Scientist: The residue that stands out at this site is a tyrosine on a strand, with a proline right after it. The target is RuvA, the bacterial Holliday junction branch migration protein, and the design is a 69-residue minibinder.

The target sequence is: MDMIAFLRGTVAESYPQRLILDVHGVGYEVIVPLSTFDRLNPLPGRELTLKTYLHVRENMQVLYGFATDAERDIFLLLIDRVSGIGPATAIAILGSLSVEQFKQAVVSGDVSGIARAKGVGKKTAERIVLELKDKVGLAPTREAQAQGSTSQAAGDAELA

The starting binder is: SAAEEERREEQRLTMAYIAGRKAALRIVEEELSKEGDPELLEAAKDLVEEIFERIFYEALEEIKARYRQ

The two are predicted to dock like this:
Amino acid sequence: MDMIAFLRGTVAESYPQRLILDVHGVGYEVIVPLSTFDRLNPLPGRELTLKTYLHVRENMQVLYGFATDAERDIFLLLIDRVSGIGPATAIAILGSLSVEQFKQAVVSGDVSGIARAKGVGKKTAERIVLELKDKVGLAPTREAQAQGSTSQAAGDAELA
Amino acid sequence: SAAEEERREEQRLTMAYIAGRKAALRIVEEELSKEGDPELLEAAKDLVEEIFERIFYEALEEIKARYRQ
Repeated sequence: MDMIAFLRGTVAESYPQRLILDVHGVGYEVIVPLSTFDRLNPLPGRELTLKTYLHVRENMQVLYGFATDAERDIFLLLIDRVSGIGPATAIAILGSLSVEQFKQAVVSGDVSGIARAKGVGKKTAERIVLELKDKVGLAPTREAQAQGSTSQAAGDAELA
Repeated sequence: SAAEEERREEQRLTMAYIAGRKAALRIVEEELSKEGDPELLEAAKDLVEEIFERIFYEALEEIKARYRQ
């Protein structure tokens, strides 16, 4: 469980890939994927809610923000499961690929597609595919597996 | 008021950044994907992003300087 799970407030300042969100008089600096920044359209004065992850370093704390739980989940999978991927690289991946595009690239083994993200080489993209294929949208939860005894198409629909 | 006008200029800048950058990337994708050179395509996209970020910060500083005085 994160100390700061979401923030709801008014955009005080907006910069490429980061913004300062005014939450009842407290300004939080939040770094977001570039594609998320574009979709949020965080004009100064606009109200929004971000799903967040607080990354703690020895001398610094950084908030990362996302439009949806799905974006944050992919971010966490990348930094937790793939060796050599930190927050900056995970933000770059989500800035280059939507959640759906990323899941499709991992499932189909599209190493080239993933490697287009800044800071991601072929070797790292291969590791992403290997480590995350079972985690990003293949076989559904236990409930969906019970359903699978009656329908094989249900598993494929999760990817679309 | 001056504060309201500065906010509107910053809103316009943010809007222009988002729209302009997306349009430039779309054009680069359309034109260079025909060439079959993925390294060139990615380099061009990186350049677009760098140009727009630089222009954003330059324009933002001009706005802030105007309202600081």

How do they fit together?

Colleague: Every structure and binding effect here is inferred by computation, not observed. The binder's second helix lies against that pair, the target's Y15 and P16, and reaches toward its R116. The first helix covers the target's helical L34, F37 and D38 and its loop from N41 to P44. We compare each mutant with the best design so far, the reference, beginning with the starting binder.

Scientist: What does the swap I18Y do?

Colleague: It is computed to be strongly unfavorable. The binder's I18, on the first helix, nestles against the target's F37, D38 and N41. With tyrosine there is no reliable bound arrangement, so I infer that the long ring is too bulky for that space.

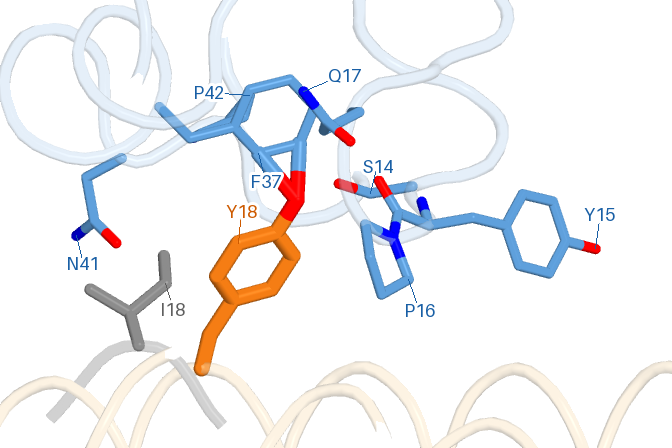
I18Y beside target residues including F37, N41 and P42, with the old side chain gray, the new one orange and the target's residues blue. Throughout, dashed lines are the polar contacts of just the one model drawn; the text counts only contacts that most of the models share.

Scientist: And Q11E/F56Y?

Colleague: That pair comes out as strongly unfavorable, and its placement is uncertain. The binder's Q11 hydrogen-bonds to the backbone of the target's P44, where glutamate would lack the amide to donate that bond. The binder's F56, on the second helix, rests on the target's Y15 and P16 and now acquires a hydroxyl. Either swap could be responsible.

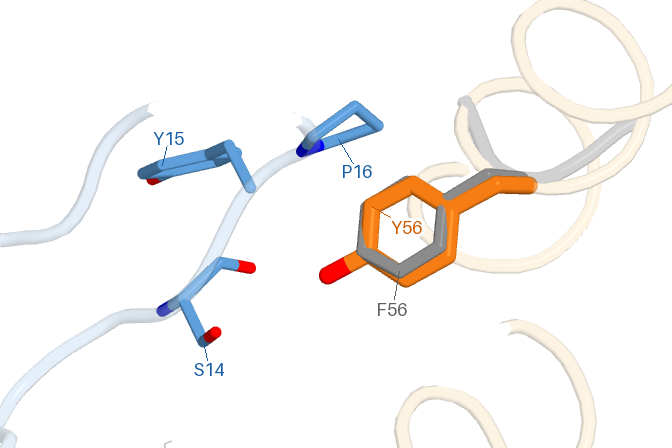
F56Y, overlaid on the earlier design's pose, near the target's S14, Y15 and P16.

Scientist: How does M15I/L60V fare?

Colleague: It is computed to be unfavorable, though less severely. In the reference, the binder's M15 leans on the target's L43, and its L60 on the target's Y15. The mutant has no dependable pose. Both replacements are shorter and branch near the backbone, which may cost reach or helix stability.

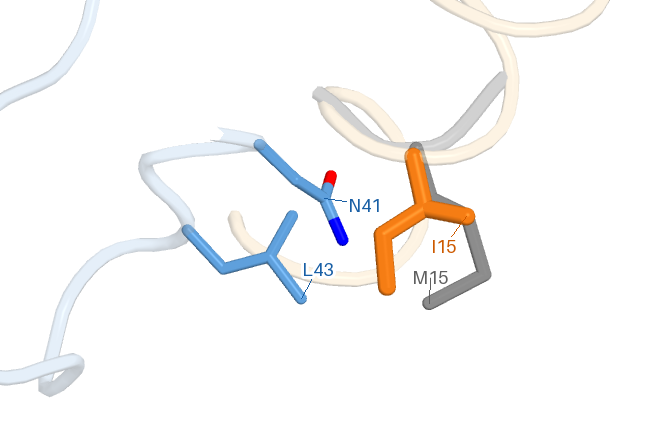
M15I, overlaid on the earlier design's pose, near the target's N41 and L43.

Scientist: What about F56Y alone?

Colleague: By itself it is computed to be very unfavorable, again without a trustworthy pose. The ring lying on the target's Y15 and P16 apparently suits that surface better without a polar tip. This swap could account for the Q11E/F56Y result, leaving Q11E unjudged.

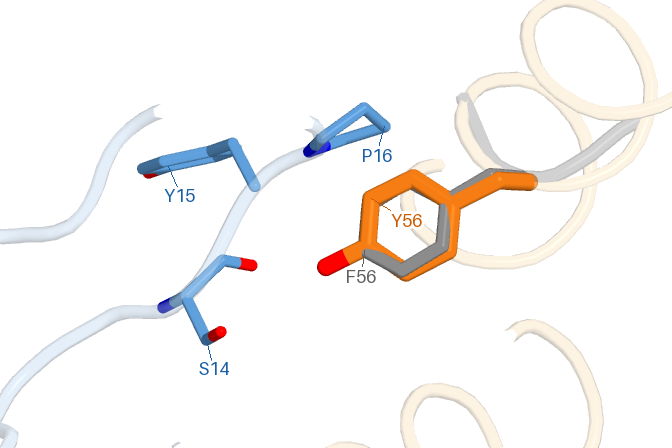
F56Y on its own, superimposed on the earlier design's pose, with the target's S14, Y15 and P16.

Scientist: Suppose we make E42Y/Y57F.

Colleague: The computed effect is strongly unfavorable. On the second helix, the binder's E42 forms a salt bridge with the target's R116, and its Y57 lies against the target's Y15 and P16. The mutant trades a charge for a bulky ring and removes a hydroxyl, but with no settled pose I can't say which matters.

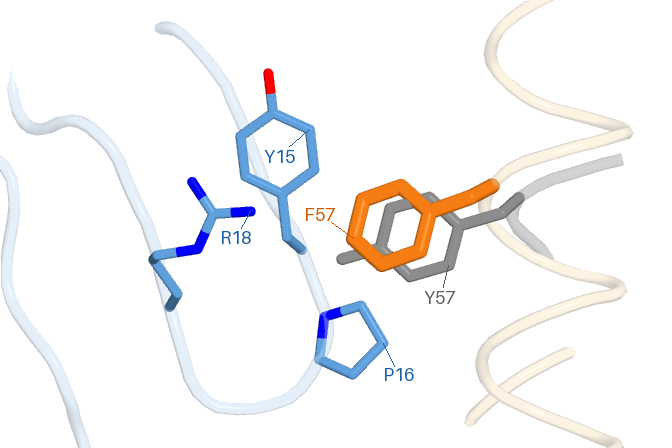
Y57F alongside the target's Y15, P16 and R18.

Scientist: And E42V/E53Q?

Colleague: This mutant is also computed to be highly unfavorable. Valine cannot pair with the target's R116, and glutamine neutralizes the binder's E53, which touches the target's P16. No convincing complex emerges, and the two swaps can't be separated, so this doesn't establish that either charge is required.

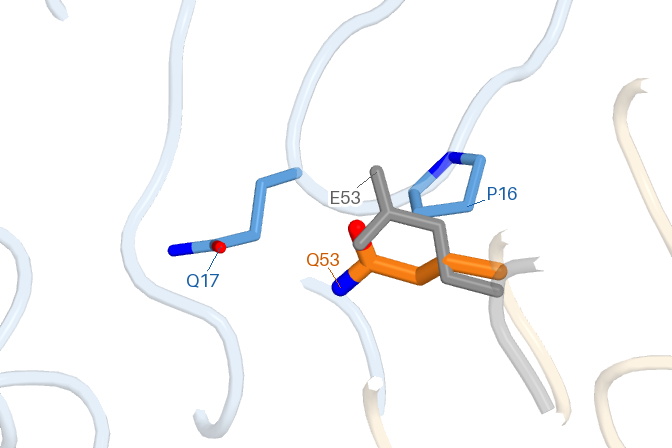
E53Q next to the target's P16 and Q17.

Scientist: What happens with E6Q?

Colleague: It is computed to be about neutral, so the reference stays. Binder position 6, early in the first helix, makes no lasting contact with either side chain. Elsewhere, the binder's E29 gains a salt bridge to the target's R116, and its Y57 a hydrogen bond to the target's R18, without a net benefit.

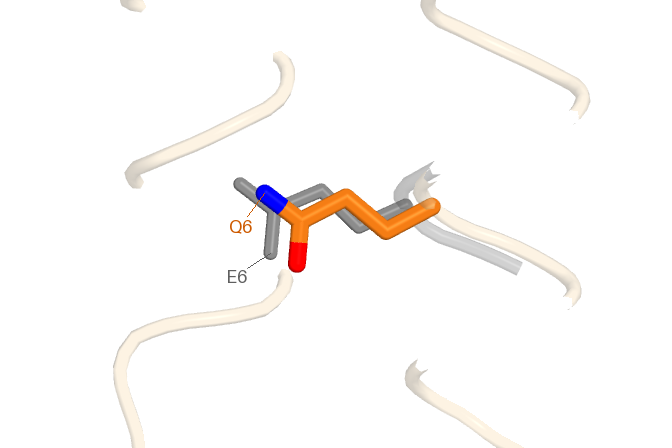
E6Q, with no target residue near enough to be drawn.

Scientist: How about S33G/E42Q/K64R?

Colleague: Together they are computed to be favorable, and this mutant becomes the reference. The binder's R64, on the second helix, makes a salt bridge with the target's E13 and a hydrogen bond with its Y15, where lysine had no stable contact. The binder's Q42 gives up the salt bridge and only grazes the target's R116, so that charge pair is dispensable here. Binder position 33 stays clear of the target. No single swap can take the credit.

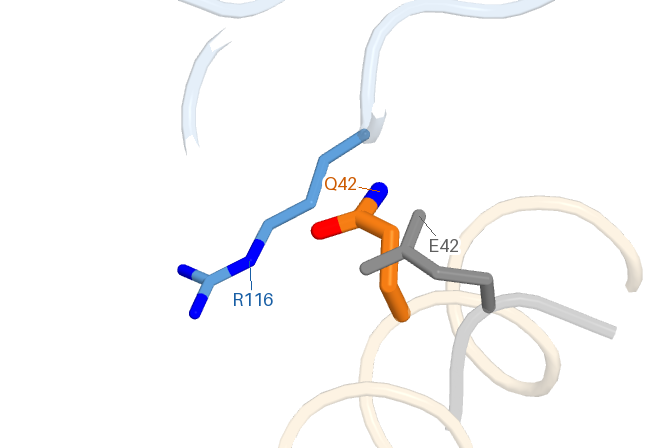
E42Q beside the target's R116.

Scientist: On that reference, what does M15K/R21L give?

Colleague: A strongly unfavorable prediction. The binder's M15 covers the target's L43, while its R21 lies along the target's L34 and pairs with D38. The swaps put a charge by a hydrophobic side chain and remove an acid's partner. Both are plausible costs, though the mutant's position on the target is unresolved.

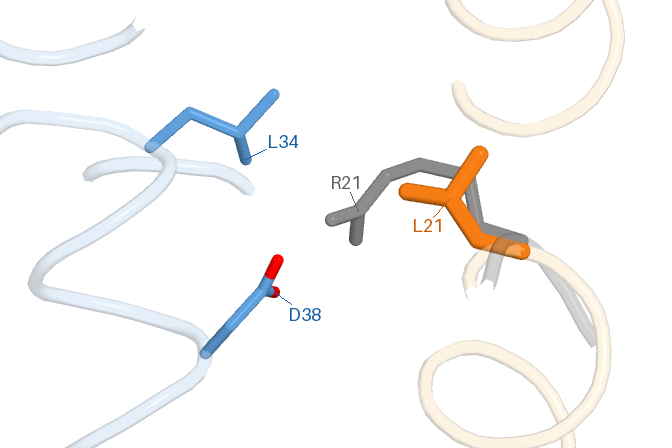
R21L, overlaid on the earlier design's pose, near the target's L34 and D38.

Scientist: And I18L?

Colleague: Even that is computed to be very unfavorable. The binder's I18 sits against the target's F37 and N41 in this reference, and leucine yields no reliable pose. The two side chains are equally large and similarly hydrophobic, so taken with tyrosine, this suggests that the spot selects for shape.

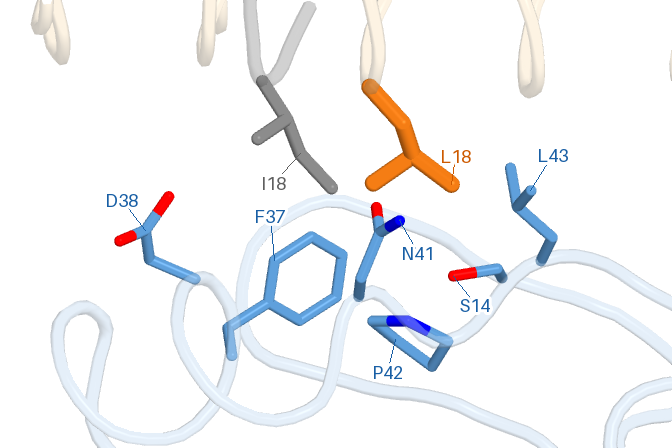
I18L among target residues including F37, D38, N41 and L43.

Scientist: What comes of E49I?

Colleague: It is computed to be strongly favorable, and it carries forward into the new reference. Binder position 49, on the second helix, touches the target's L34 both before and after. The likely difference is chemical: a hydrophobic side chain now covers that leucine, where a carboxylate may have been partly shut off from water. As a lone swap, it earns the credit.

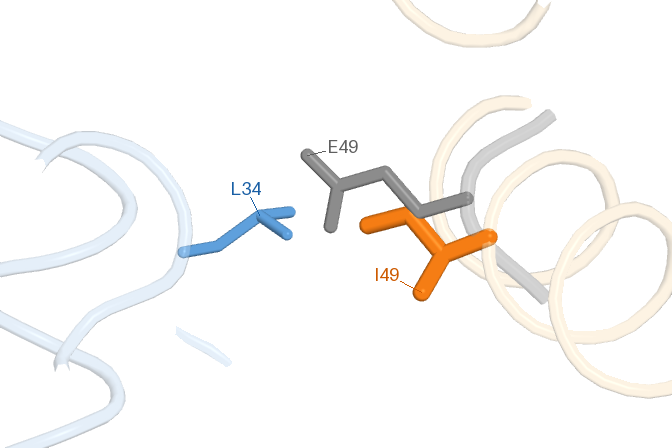
E49I next to the target's L34.

Scientist: Then T14L/F56Y/Y57I?

Colleague: The combination is computed to be highly unfavorable. The binder's L14, on the first helix, adds the target's F37 and P42 to threonine's contact with L43. However, the binder's Y56 leaves the target's Y15, keeping P16 and hydrogen-bonding to the S14 backbone. The binder's I57 keeps the target's Y15 but loses P16 and the bond to R18. The binder's Q11 and Y17 also stop packing against the target's P44 and F37, respectively. F56Y is already costly alone, so leucine's own effect is unclear.

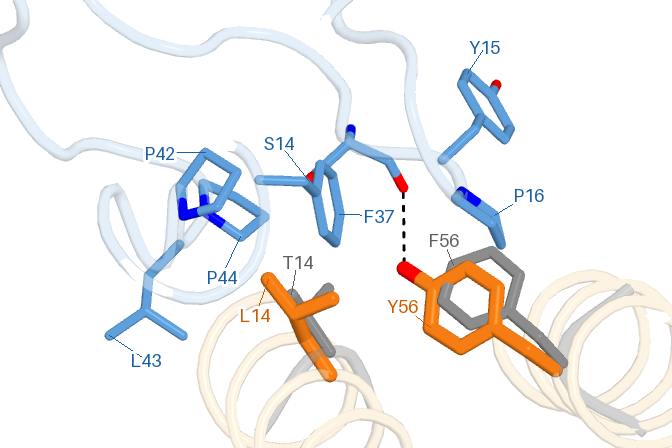
T14L and F56Y with target residues including S14, Y15, P16, F37 and L43.

Scientist: What about R7E/K22R/R64S?

Colleague: Those swaps are computed to be strongly unfavorable, with no credible docking. In the reference, the binder's R7 brushes the target's P44, its K22 rests on the target's D38, and its R64 engages the target's E13 and Y15. The binder becomes more negative, which may suit a site bearing those acids poorly, but I can't single out a cause.

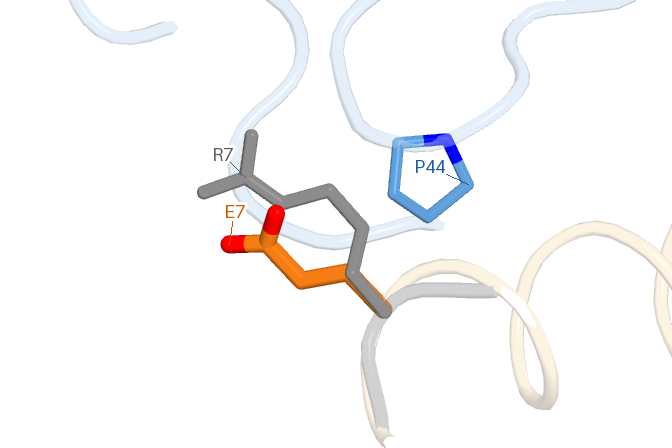
R7E, superimposed on the earlier design's pose, near the target's P44.

Scientist: Does I18Y behave differently on the current reference?

Colleague: No, it is still computed to be very unfavorable. Isoleucine again meets the target's F37, D38 and N41, and tyrosine again leaves the pose uncertain. The gains elsewhere apparently don't make up for a poor fit here.

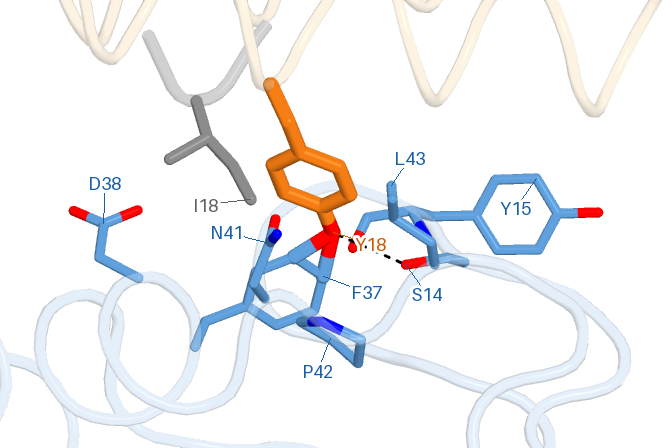
I18Y among target residues including F37, D38, N41 and L43.

Scientist: And T14Q/Y17F/Y57I?

Colleague: Strongly unfavorable is the computed outcome, without a dependable complex. Glutamine brings a longer polar group to binder position 14, beside the target's L43. The binder's Y17, lying on the target's P16 and F37, loses its hydroxyl. Its Y57 loses both the ring that covers the target's Y15 and P16 and the hydroxyl that bonds to R18. Any of these could contribute.

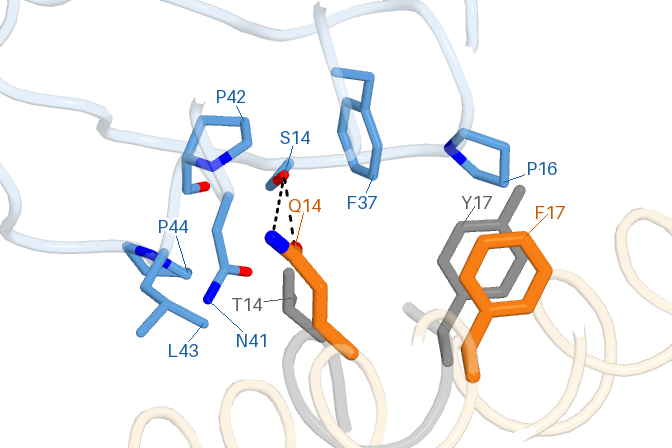
T14Q and Y17F with target residues including P16, F37, L43 and P44.

Scientist: How does T14V/E50D do?

Colleague: The pair is computed to be favorable and joins the reference. Valine has threonine's shape with a methyl replacing the hydroxyl, and the binder's V14 now touches the target's F37 as well as L43. On the second helix, the binder's D50 forms a salt bridge with the target's K118, where glutamate had no lasting partner. Both make chemical sense, but their shares are unknown.

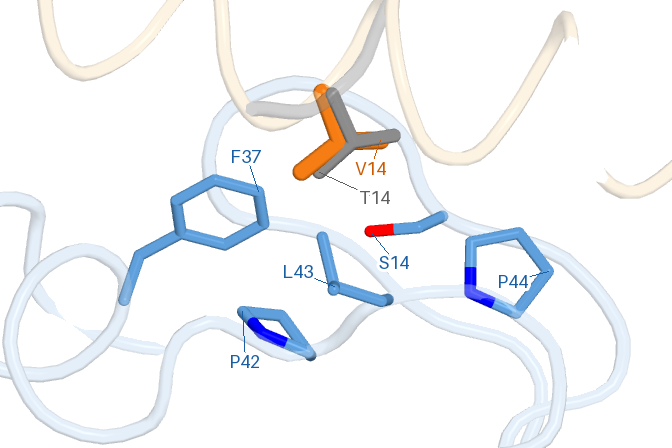
T14V near target residues including F37, P42 and L43.

Scientist: What if we go back to lysine with R64K?

Colleague: The computed binding is essentially unchanged, and the reference keeps arginine. Lysine loses the salt bridge to the target's E13 and the hydrogen bond to its Y15, so those contacts seem to add little here. That cautions against crediting arginine for the S33G/E42Q/K64R gain.

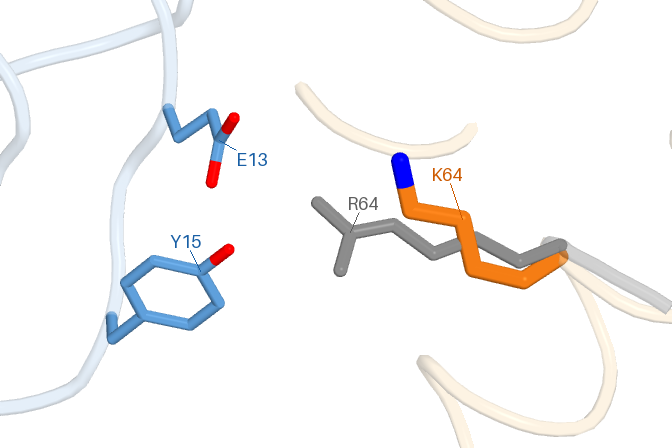
R64K beside the target's E13 and Y15.

Scientist: And I49V/F56Q?

Colleague: It is computed to be highly unfavorable. The binder's smaller V49 only skims the target's L34, P16 and Q17. Its Q56 hydrogen-bonds to the target's S14 backbone but gives up the packing on Y15 and P16. The binder's V14 shifts from the target's F37 toward P44, and its Y17 loses the target's P16 and F37. A new salt bridge from the binder's E53 to the target's R18 doesn't compensate. I suspect the lost hydrophobic packing, without being able to divide the blame.

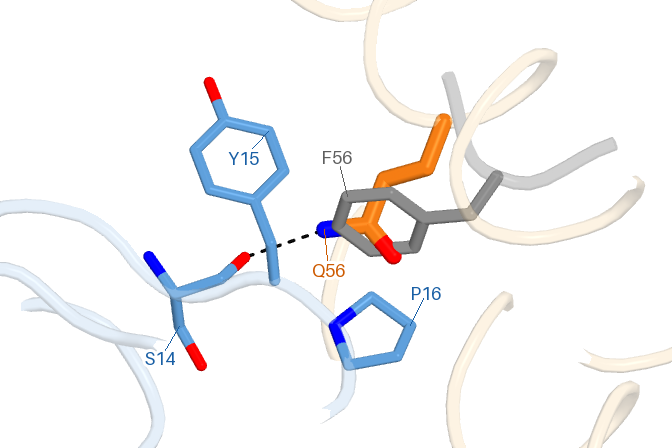
F56Q near the target's S14, Y15 and P16.

Scientist: What does I18Y/E53N do?

Colleague: This mutant is computed to be strongly unfavorable and has no well-defined pose. Tyrosine replaces the isoleucine against the target's F37, D38 and N41, while asparagine shortens and neutralizes the side chain on the target's P16. I18Y alone could explain the result, so we learn little about E53N.

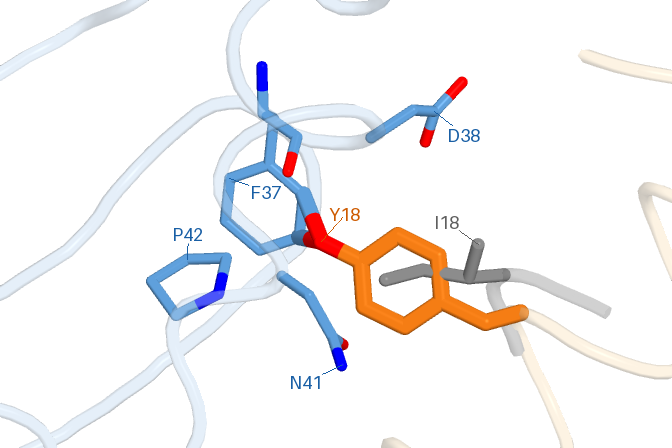
I18Y with the target's F37, D38, N41 and P42.

Scientist: Which design is best overall?

Colleague: The one carrying T14V/S33G/E42Q/E49I/E50D/K64R. It is computed to be much more favorable than the start, with a confidently predicted interface.

Its sequence is: SAAEEERREEQRLVMAYIAGRKAALRIVEEELGKEGDPELLQAAKDLVIDIFERIFYEALEEIRARYRQ

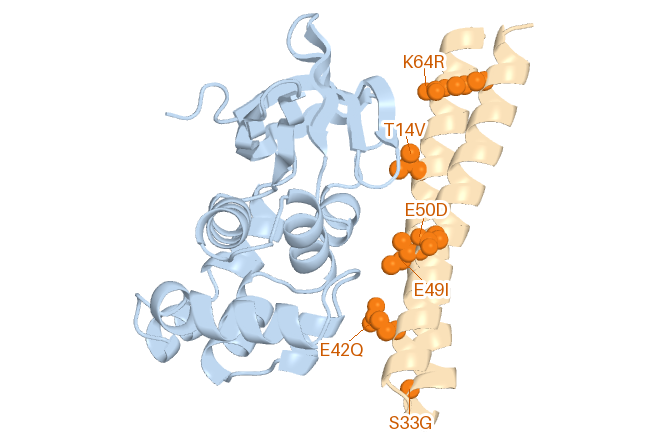
The whole final complex, with the target pale blue, the binder pale orange and the side chains that differ from the start as orange spheres.

Scientist: So what does this target want from a binder?

Colleague: The predictions favor closely fitted hydrophobic side chains. The clearest cases are the binder's I18 against the target's F37, D38 and N41, its F56 on the target's Y15 and P16, and its I49 over the target's L34. The binder's V14 and M15 cover the target's L43, and its Y17, Y57 and L60 complete the packing around the target's Y15, P16 and F37, though these are only ever changed in combination.

Polar contacts surround that core. The binder's Q11 and Q42 hydrogen-bond to the backbone of the target's P44 and R116, respectively, while its R21 pairs with the target's D38 and its D50 with the target's K118. None is tested alone. Binder position 64 takes arginine or lysine about equally well.

The predictions argue against tyrosine or leucine at binder position 18, a polar group at 56 and glutamate at 49. They also warn against trading core packing for an extra hydrogen bond or salt bridge.